Nanobody replacements against a HicB-like antitoxin

The target is the HicB-like antitoxin of toxin-antitoxin system domain-containing protein from the Terrabacteria group.

Target sequence: MTLREKIHATVYPGDQSGYVAECEEFAIVTQGQTLDEIMQNLSEAIALYLEDEDLNQLQVVAQPSIIVTFELVPQYA

Starting nanobody, numbered sequentially along the chain: EVQLVESGGGLVQPGGSLRLSCAASGFSISENVMYWVRQAPGKGLEWVSEIFGRRGRTKYPDSVKGRFTISRDNAKNTLYLQMNSLRPEDTAVYYCAKRAPLGPRHAFDYRGQGTLVTVSS

The predicted pose of the binder on its target:
């Protein structure tokens, strides 16, 4: 049995303002107005999600790495 | 102001089908984890489906897997639950819910008023 050591998330601009972060492996979506805020909220949302679940059922180590990909949209004149 | 309004409940015979709708306002369903929960008479809340992410990824408990399908129309900001092969034990009030952004997996911070589904001969 192989335990997941990495969790992947994508941060992208929200439809109106701010940012959205969504996790690939788990049903975790959170929001933030600044990049610092979204990174803090994402880390907290993942921790709270894992705290309430049986880690063996999720097949994930206790302190996985979070790999974050930022998606930016270029602005054209 | 966040609002969720369910509709589409009713009386249906065992083996029948029903489609529930949930109109959302005040937030974008595409930027949140959305789910359906139900409460059977005398029972606690039971989640029955969730949808999340830009690709609309879905998950179901074994009790409804293969019979229920959650979907959404992001342009109308509306969530759906297609229920097939209904059984008497599916009788419950069904709620659509928005997951709390900082909380346990099936915790929610908003839900609608509910729509009653009765499966009976």
């Amino acid at each position: 049995m192989t335990l997941r050591e990495k969790i992947h998330a994508t941060v992208y601009p929200g439809d109106q303002s701010g940012y959205v972060a969504e996790c690939e492996e788990f049903a975790i979506v959170t929001q933030g107005q600044t990049l610092d805020e979204i990174m803090q909220n994402l880390s907290e949302a993942i921790a709270l999600y894992l705290e309430d679940e049986d880690l063996n059922q999720l097949q994930v180590v206790a302190q996985p790495s979070i790999i974050v990909t930022f998606e930016l949209v270029p602005q054209y004149a | 102001e966040v609002q969720l309004v369910e509709s589409g409940g009713g009386l249906v015979q065992p083996g029948g089908s029903l489609r529930l709708s949930c109109a959302a306002s005040g937030f974008s369903i595409s930027e949140n984890v959305m789910y359906w929960v139900r409460q059977a008479p005398g029972k606690g809340l039971e989640w029955v489906s969730e949808i999340f992410g830009r690709r609309g990824r879905t998950k179901y408990p074994d009790s409804v897997k293969g019979r229920f399908t959650i979907s959404r129309d992001n342009a109308k900001n509306t969530l759906y639950l297609q229920m097939n092969s209904l059984r008497p034990e599916d009788t419950a009030v069904y709620y659509c819910a928005k997951r709390a952004p900082l909380g346990p997996r099936h915790a929610f911070d908003y839900r609608g008023q509910g729509t009653l589904v009765t499966v009976s001969s």

Every structure and binding effect described here comes from prediction, and none has been measured.

1. What happens when the starting nanobody takes E to L at position 50 and R to D at 57 in CDR2, with P to T at 101 and R to Y at 105 in CDR3? It ranks far lower, so the start remains the baseline. Originally, binder R57 hydrogen-bonds to the backbone of target E24, and binder R105 rests on target Y49. The variant cannot be placed reliably on the target. An aspartate near acidic E24 may be repelled, but no single replacement can be blamed.

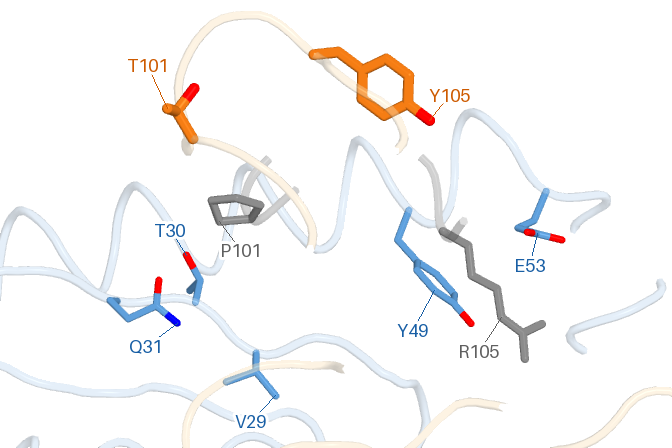
R to Y at 105 and P to T at 101 are laid onto the earlier pose near target V29, Q31 and Y49, with old side chains gray, new ones orange and target residues blue. Only one of the repeated predictions is pictured each time, with dashes for its possible hydrogen bonds; the text goes by what most predictions agree on, which may be fewer bonds.

2. How does the binder fare with S to T at position 28 and N to Y at 32 in CDR1, plus R to N at 99 and L to M at 102 in CDR3? Computed binding goes up, and this becomes the baseline. Binder Y32 lies against target Q31, where asparagine made a hydrogen bond. Binder N99 bonds to the backbone of target V29, while binder M102 keeps leucine's contact with target E44. Elsewhere, binder R105 gains a salt bridge to target E53, and a close approach of like charges between binder E31 and target D15 disappears. Any of these could contribute.

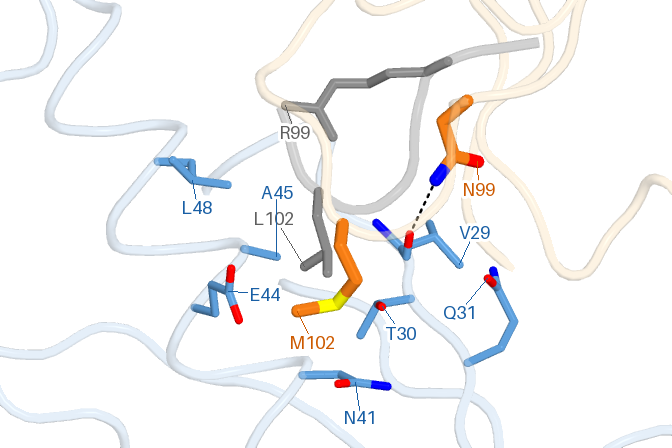
L to M at 102 and R to N at 99 are shown with target V29, N41, E44 and L48.

3. What follows from F to V at position 52 in CDR2 and R to P at 105 in CDR3? The pair outperforms the baseline in silico and is carried forward. Binder V52 keeps contact with target A27 but gives up F26. Binder P105 lies against target Y49 and E53, without the salt bridge. Binder E31 and V33 gain packing against target D15 and A27 respectively, and the backbone of binder R55 bonds to target E22. Smaller side chains may let the loops settle closer.

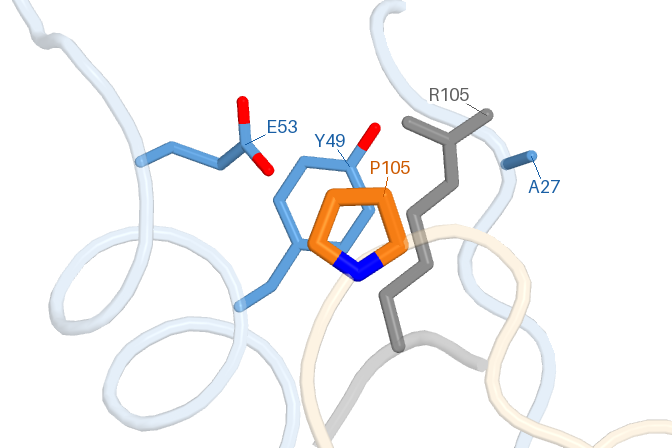
R to P at 105 is shown with target A27, Y49 and E53.

4. What does Y to I at position 32 in CDR1 do? It ranks lower and is dropped. Tyrosine packs against target Q31, whereas isoleucine only grazes that residue and V29, and binder N99 loses its bond to the target backbone. The shorter, branched side chain probably cannot cover this strand as the ring does.

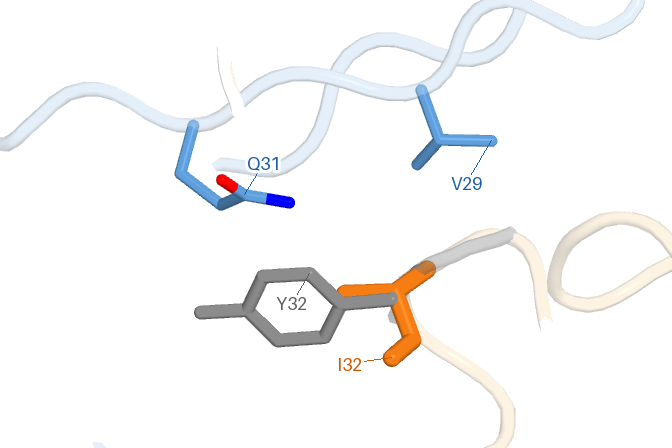
Y to I at 32 appears beside target V29 and Q31.

5. How do T to H at position 28 and V to W at 33, both in CDR1, compare with the baseline? They make a far poorer predicted binder and are discarded. Binder T28 only skims target D15, but binder V33 sits against target A27 and V29. No dependable pose emerges for the variant. Crowding by tryptophan is a plausible cause, though histidine's share is unknown.

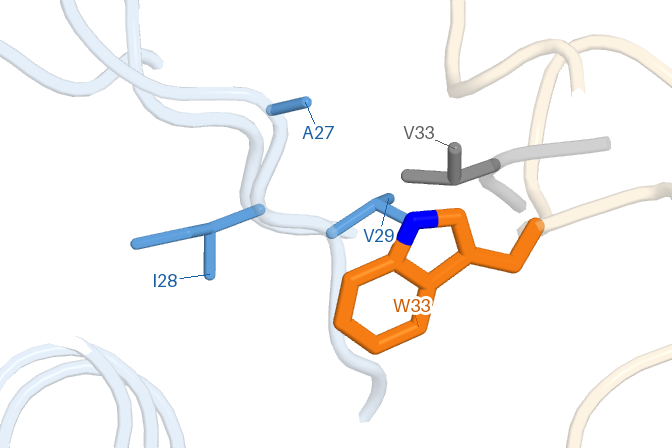
V to W at 33 is drawn with target A27, I28 and V29.

6. What is the effect of R to E at position 54 in CDR2? Computed binding goes down, so arginine stays. Glutamate preserves the packing against target Y12 and the backbone bond to target E22, but loses the salt bridge to target E71. Contacts of binder R55 and R57 also rearrange. A negative charge probably suits this acidic patch poorly.

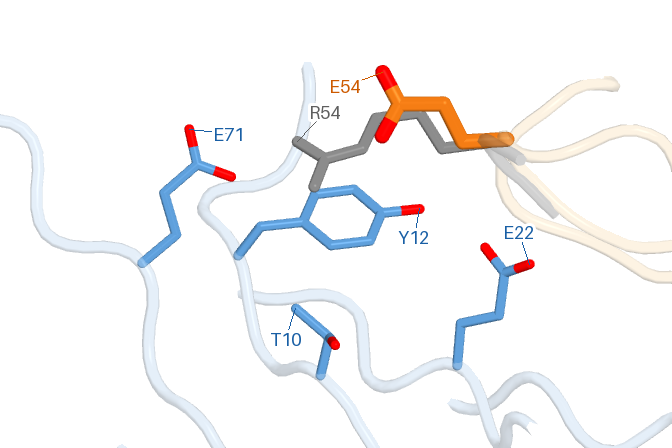
R to E at 54 is shown with target Y12, E22 and E71.

7. Where does the design rank with Y to H at position 32, V to F at 52, R to K at 57 and P to S at 104, spread across all three CDRs? It ranks lower, and the baseline holds. Binder H32 only brushes target Q31. Binder F52 regains target F26, while binder K57 bonds to the backbone of target E24 but lacks arginine's bonds to C23 and F26. Binder R55 also loses its backbone bond to target E22. The individual costs cannot be separated here.

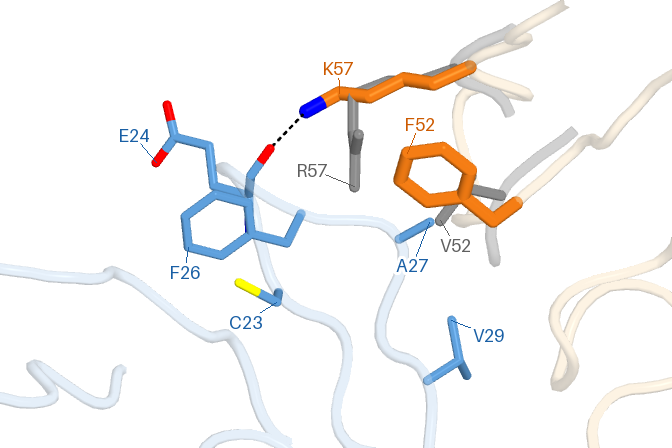
V to F at 52 and R to K at 57 appear with target C23, E24, F26 and A27.

8. What comes of S to H at position 30 in CDR1, R to L at 55 in CDR2, and M to T at 102 and P to I at 105 in CDR3? The set is predicted to be harmful and is not kept. Binder M102 spans N41, E44, A45 and L48 on the target helix, whereas threonine reaches only N41 and E44. Binder L55 and I105 add contacts with target E22 and D52 respectively, but binder E31 again nears the like charge of target D15. Lost helix coverage and repulsion may outweigh the gains.

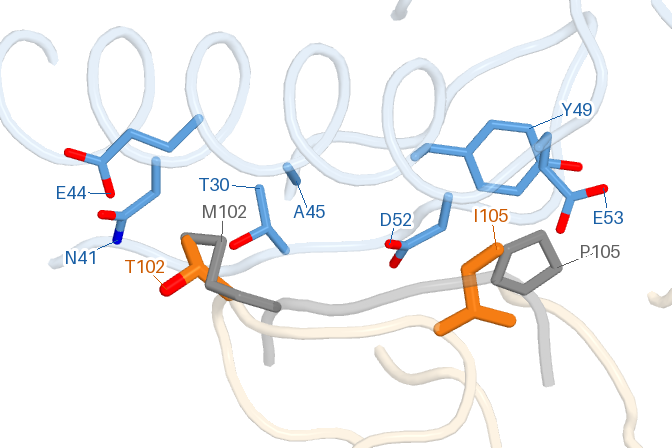
M to T at 102 and P to I at 105 are drawn with target N41, E44, Y49, D52 and E53.

9. What does R to K at position 57 in CDR2 do alone? It is predicted to be harmless, ranking about level with the baseline, which keeps arginine. Lysine gives up the hydrogen bonds to the backbone of target C23, E24 and F26 and scarcely reaches E24. Those bonds apparently add little, which suggests that the drop in step 7 involves the other replacements.

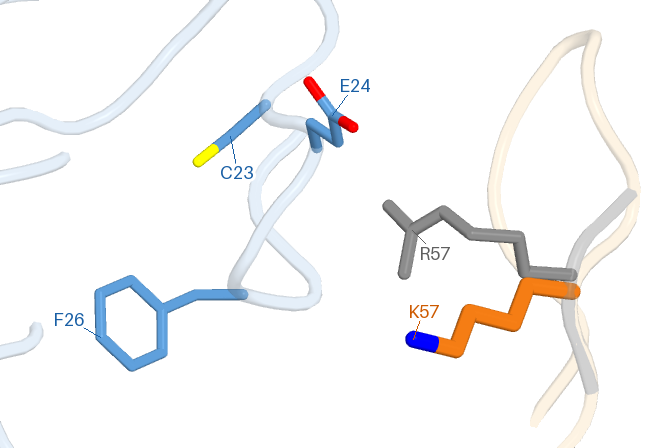
R to K at 57 is shown beside target C23, E24 and F26.

10. How does the binder respond to P to N at position 101 and M to Y at 102 in CDR3? It underperforms in silico, and neither is kept. Binder Y102 hydrogen-bonds to target N41 and E44 while still lying against A45 and L48. Binder N101, like the proline, makes only glancing contact. The contacts do not explain the decline, though losing proline could loosen the loop.

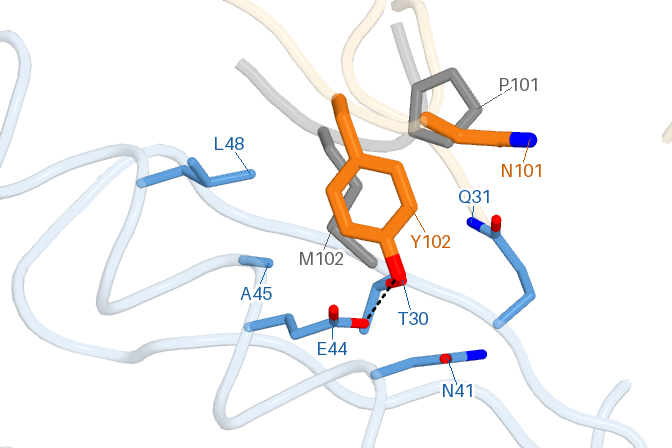
M to Y at 102 and P to N at 101 appear with target Q31, N41, E44 and L48.

11. What results from E to R at position 31 in CDR1? Computed binding falls sharply, so glutamate remains. Arginine forms a salt bridge with target D15 and retains the backbone bond to target Q31. However, it loses glutamate's packing against target G14, D15 and V20 and the hydrogen bond to the D15 backbone. Fit against this loop seems to matter more than pairing opposite charges.

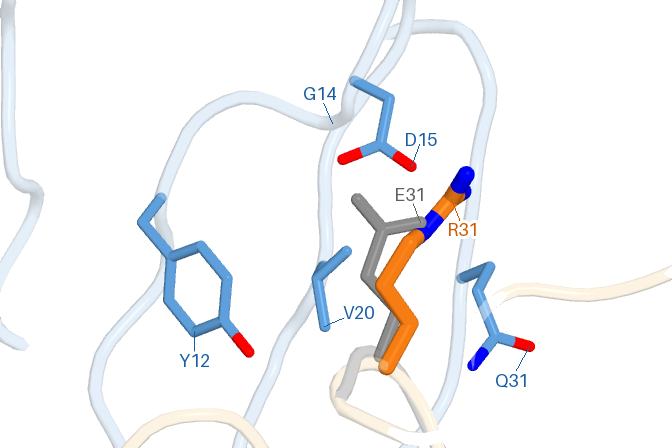
E to R at 31 is drawn with target G14, D15, V20 and Q31.

12. What about G to L at position 53 in CDR2? The variant ranks far lower and is set aside. Glycine lightly touches target E22 and V29, and with leucine the model finds no trustworthy placement. There may be no room for a side chain, or the loop may need a backbone shape that favors glycine.

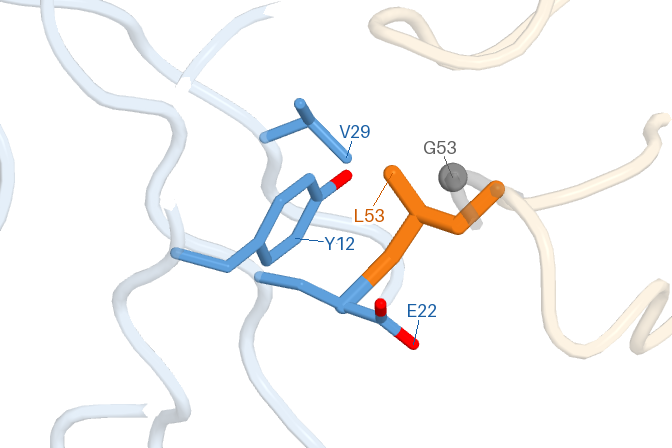
G to L at 53 is shown with target Y12, E22 and V29.

13. How does V to Y at position 52 in CDR2 turn out? It gives a poorer predicted binder, and valine stays. Tyrosine extends beyond target A27 to F26 and V29, but binder E31 loses packing against target D15, and binder R55 and R57 lose bonds to target E22 and C23 respectively. The R55 bond is also absent with phenylalanine at 52, suggesting that a ring here displaces its neighbors.

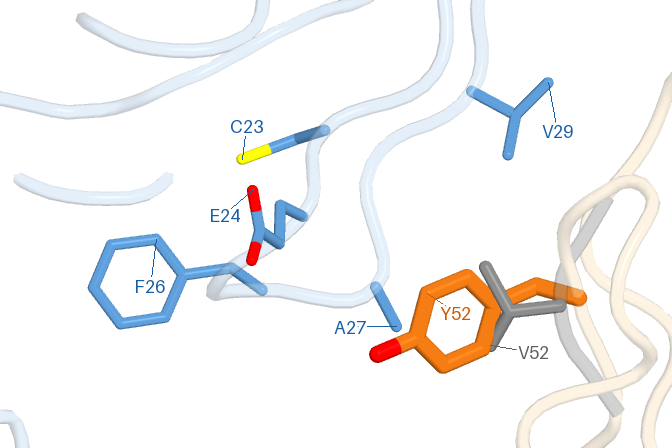
V to Y at 52 appears beside target F26, A27 and V29.

14. Where does R to N at position 54 in CDR2 leave the design? It ranks below the baseline and is dropped. Asparagine retains the contacts with target Y12 and E22 but has no salt bridge to E71, and binder N99 loses its bond to target V29. Since a neutral residue also falls short, repulsion is probably not the whole explanation for step 6.

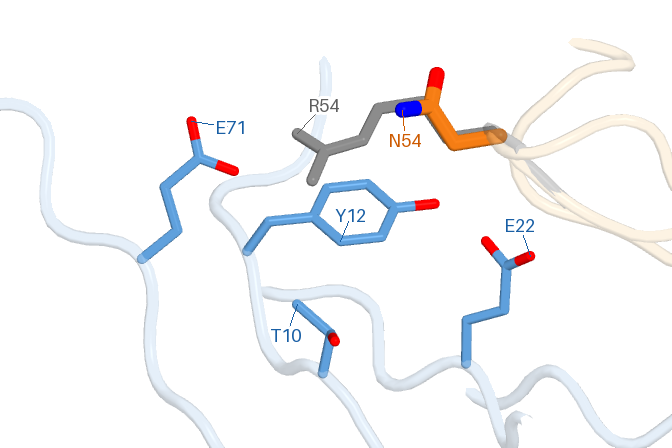
R to N at 54 is drawn with target Y12, E22 and E71.

15. What do Y to S at position 32 in CDR1 and P to N at 104 in CDR3 bring? Computed binding goes down, leaving the baseline unchanged. Serine loses the packing against target Q31. Either residue at binder position 104 just grazes target D52, although neighboring binder P105 now loses its packing against target E53. The missing ring would fit step 4, but the proline may matter too.

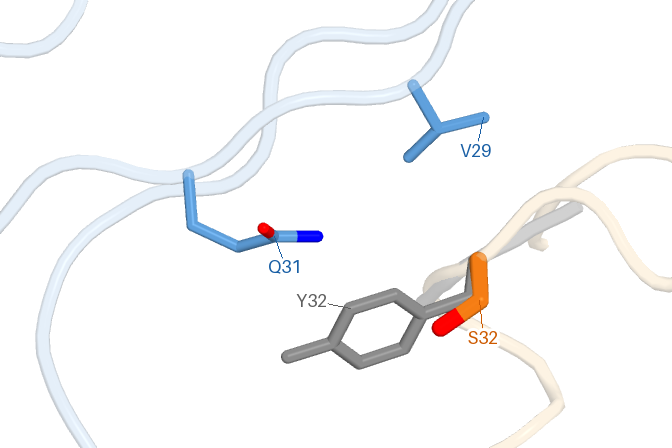
Y to S at 32 is shown beside target V29 and Q31.

16. How does R to K at position 54 in CDR2 compare? It underperforms in silico, so arginine is retained. Lysine makes the same kinds of contact with target Y12, E22 and E71, salt bridge included, so the contacts leave this result unexplained. Arginine's flat, branched guanidinium group may offer a geometry that charge alone cannot supply.

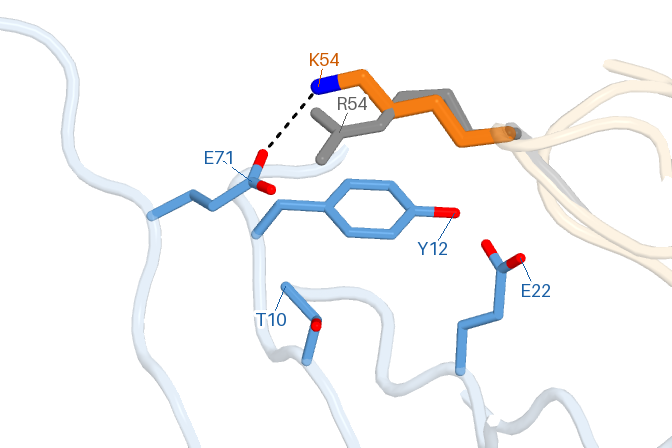
R to K at 54 appears with target Y12, E22 and E71.

17. What happens with N to G at position 99 in CDR3? The replacement is predicted to be helpful and joins the baseline. Glycine gives up the hydrogen bond to the backbone of target V29 and has no lasting target contact. Meanwhile, binder P101 gains packing and a backbone hydrogen bond with target T30. Removing the side chain may let CDR3 settle against this strand.

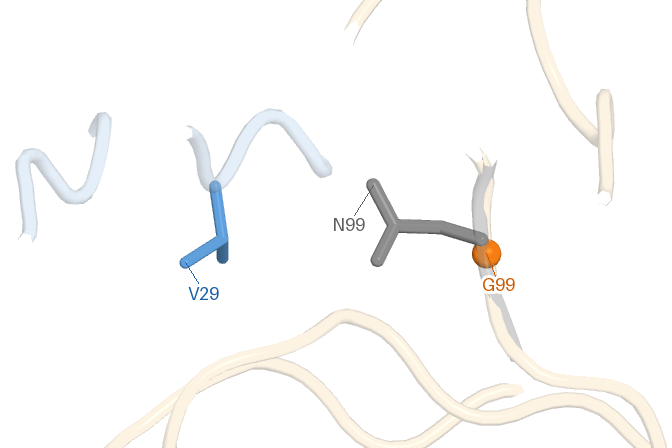
N to G at 99 is drawn beside target V29.

The design from step 17 is the best overall, ranking far higher than the start, with a confidently predicted interface. It carries S to T at position 28, N to Y at 32, F to V at 52, R to G at 99, L to M at 102 and R to P at 105.

Final sequence: EVQLVESGGGLVQPGGSLRLSCAASGFTISEYVMYWVRQAPGKGLEWVSEIVGRRGRTKYPDSVKGRFTISRDNAKNTLYLQMNSLRPEDTAVYYCAKGAPMGPPHAFDYRGQGTLVTVSS

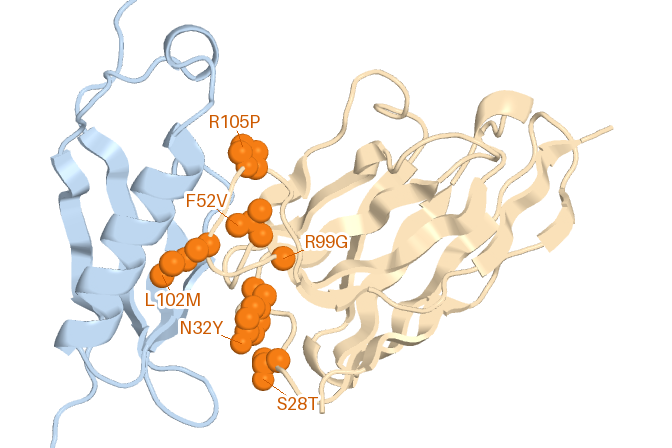
The whole final complex shows the target in pale blue and the binder in pale orange, with side chains that differ from the start as orange spheres.

In the binder's CDR1, the predictions favor E31 fitted against target G14, D15 and V20, a tyrosine ring at 32 over target Q31, and compact V33 against target A27 and V29. In CDR2 they favor small, hydrophobic V52, glycine at 53, and specifically arginine at 54, reaching target Y12 and E71. Binder position 57 accepts arginine or lysine. In CDR3 they favor glycine at 99, with P101 against target T30, long, flexible M102 along the target helix and P105 against target Y49 and E53, although those last three positions are only ever varied alongside others.

The predictions argue against reversing the charge at binder position 31 or 54, shrinking the ring at 32, and adding bulk at 52, 53 or probably 33. Extra hydrogen bonds or salt bridges do not reliably raise computed binding to this target, which appears to depend more on how well the loops fit together against it.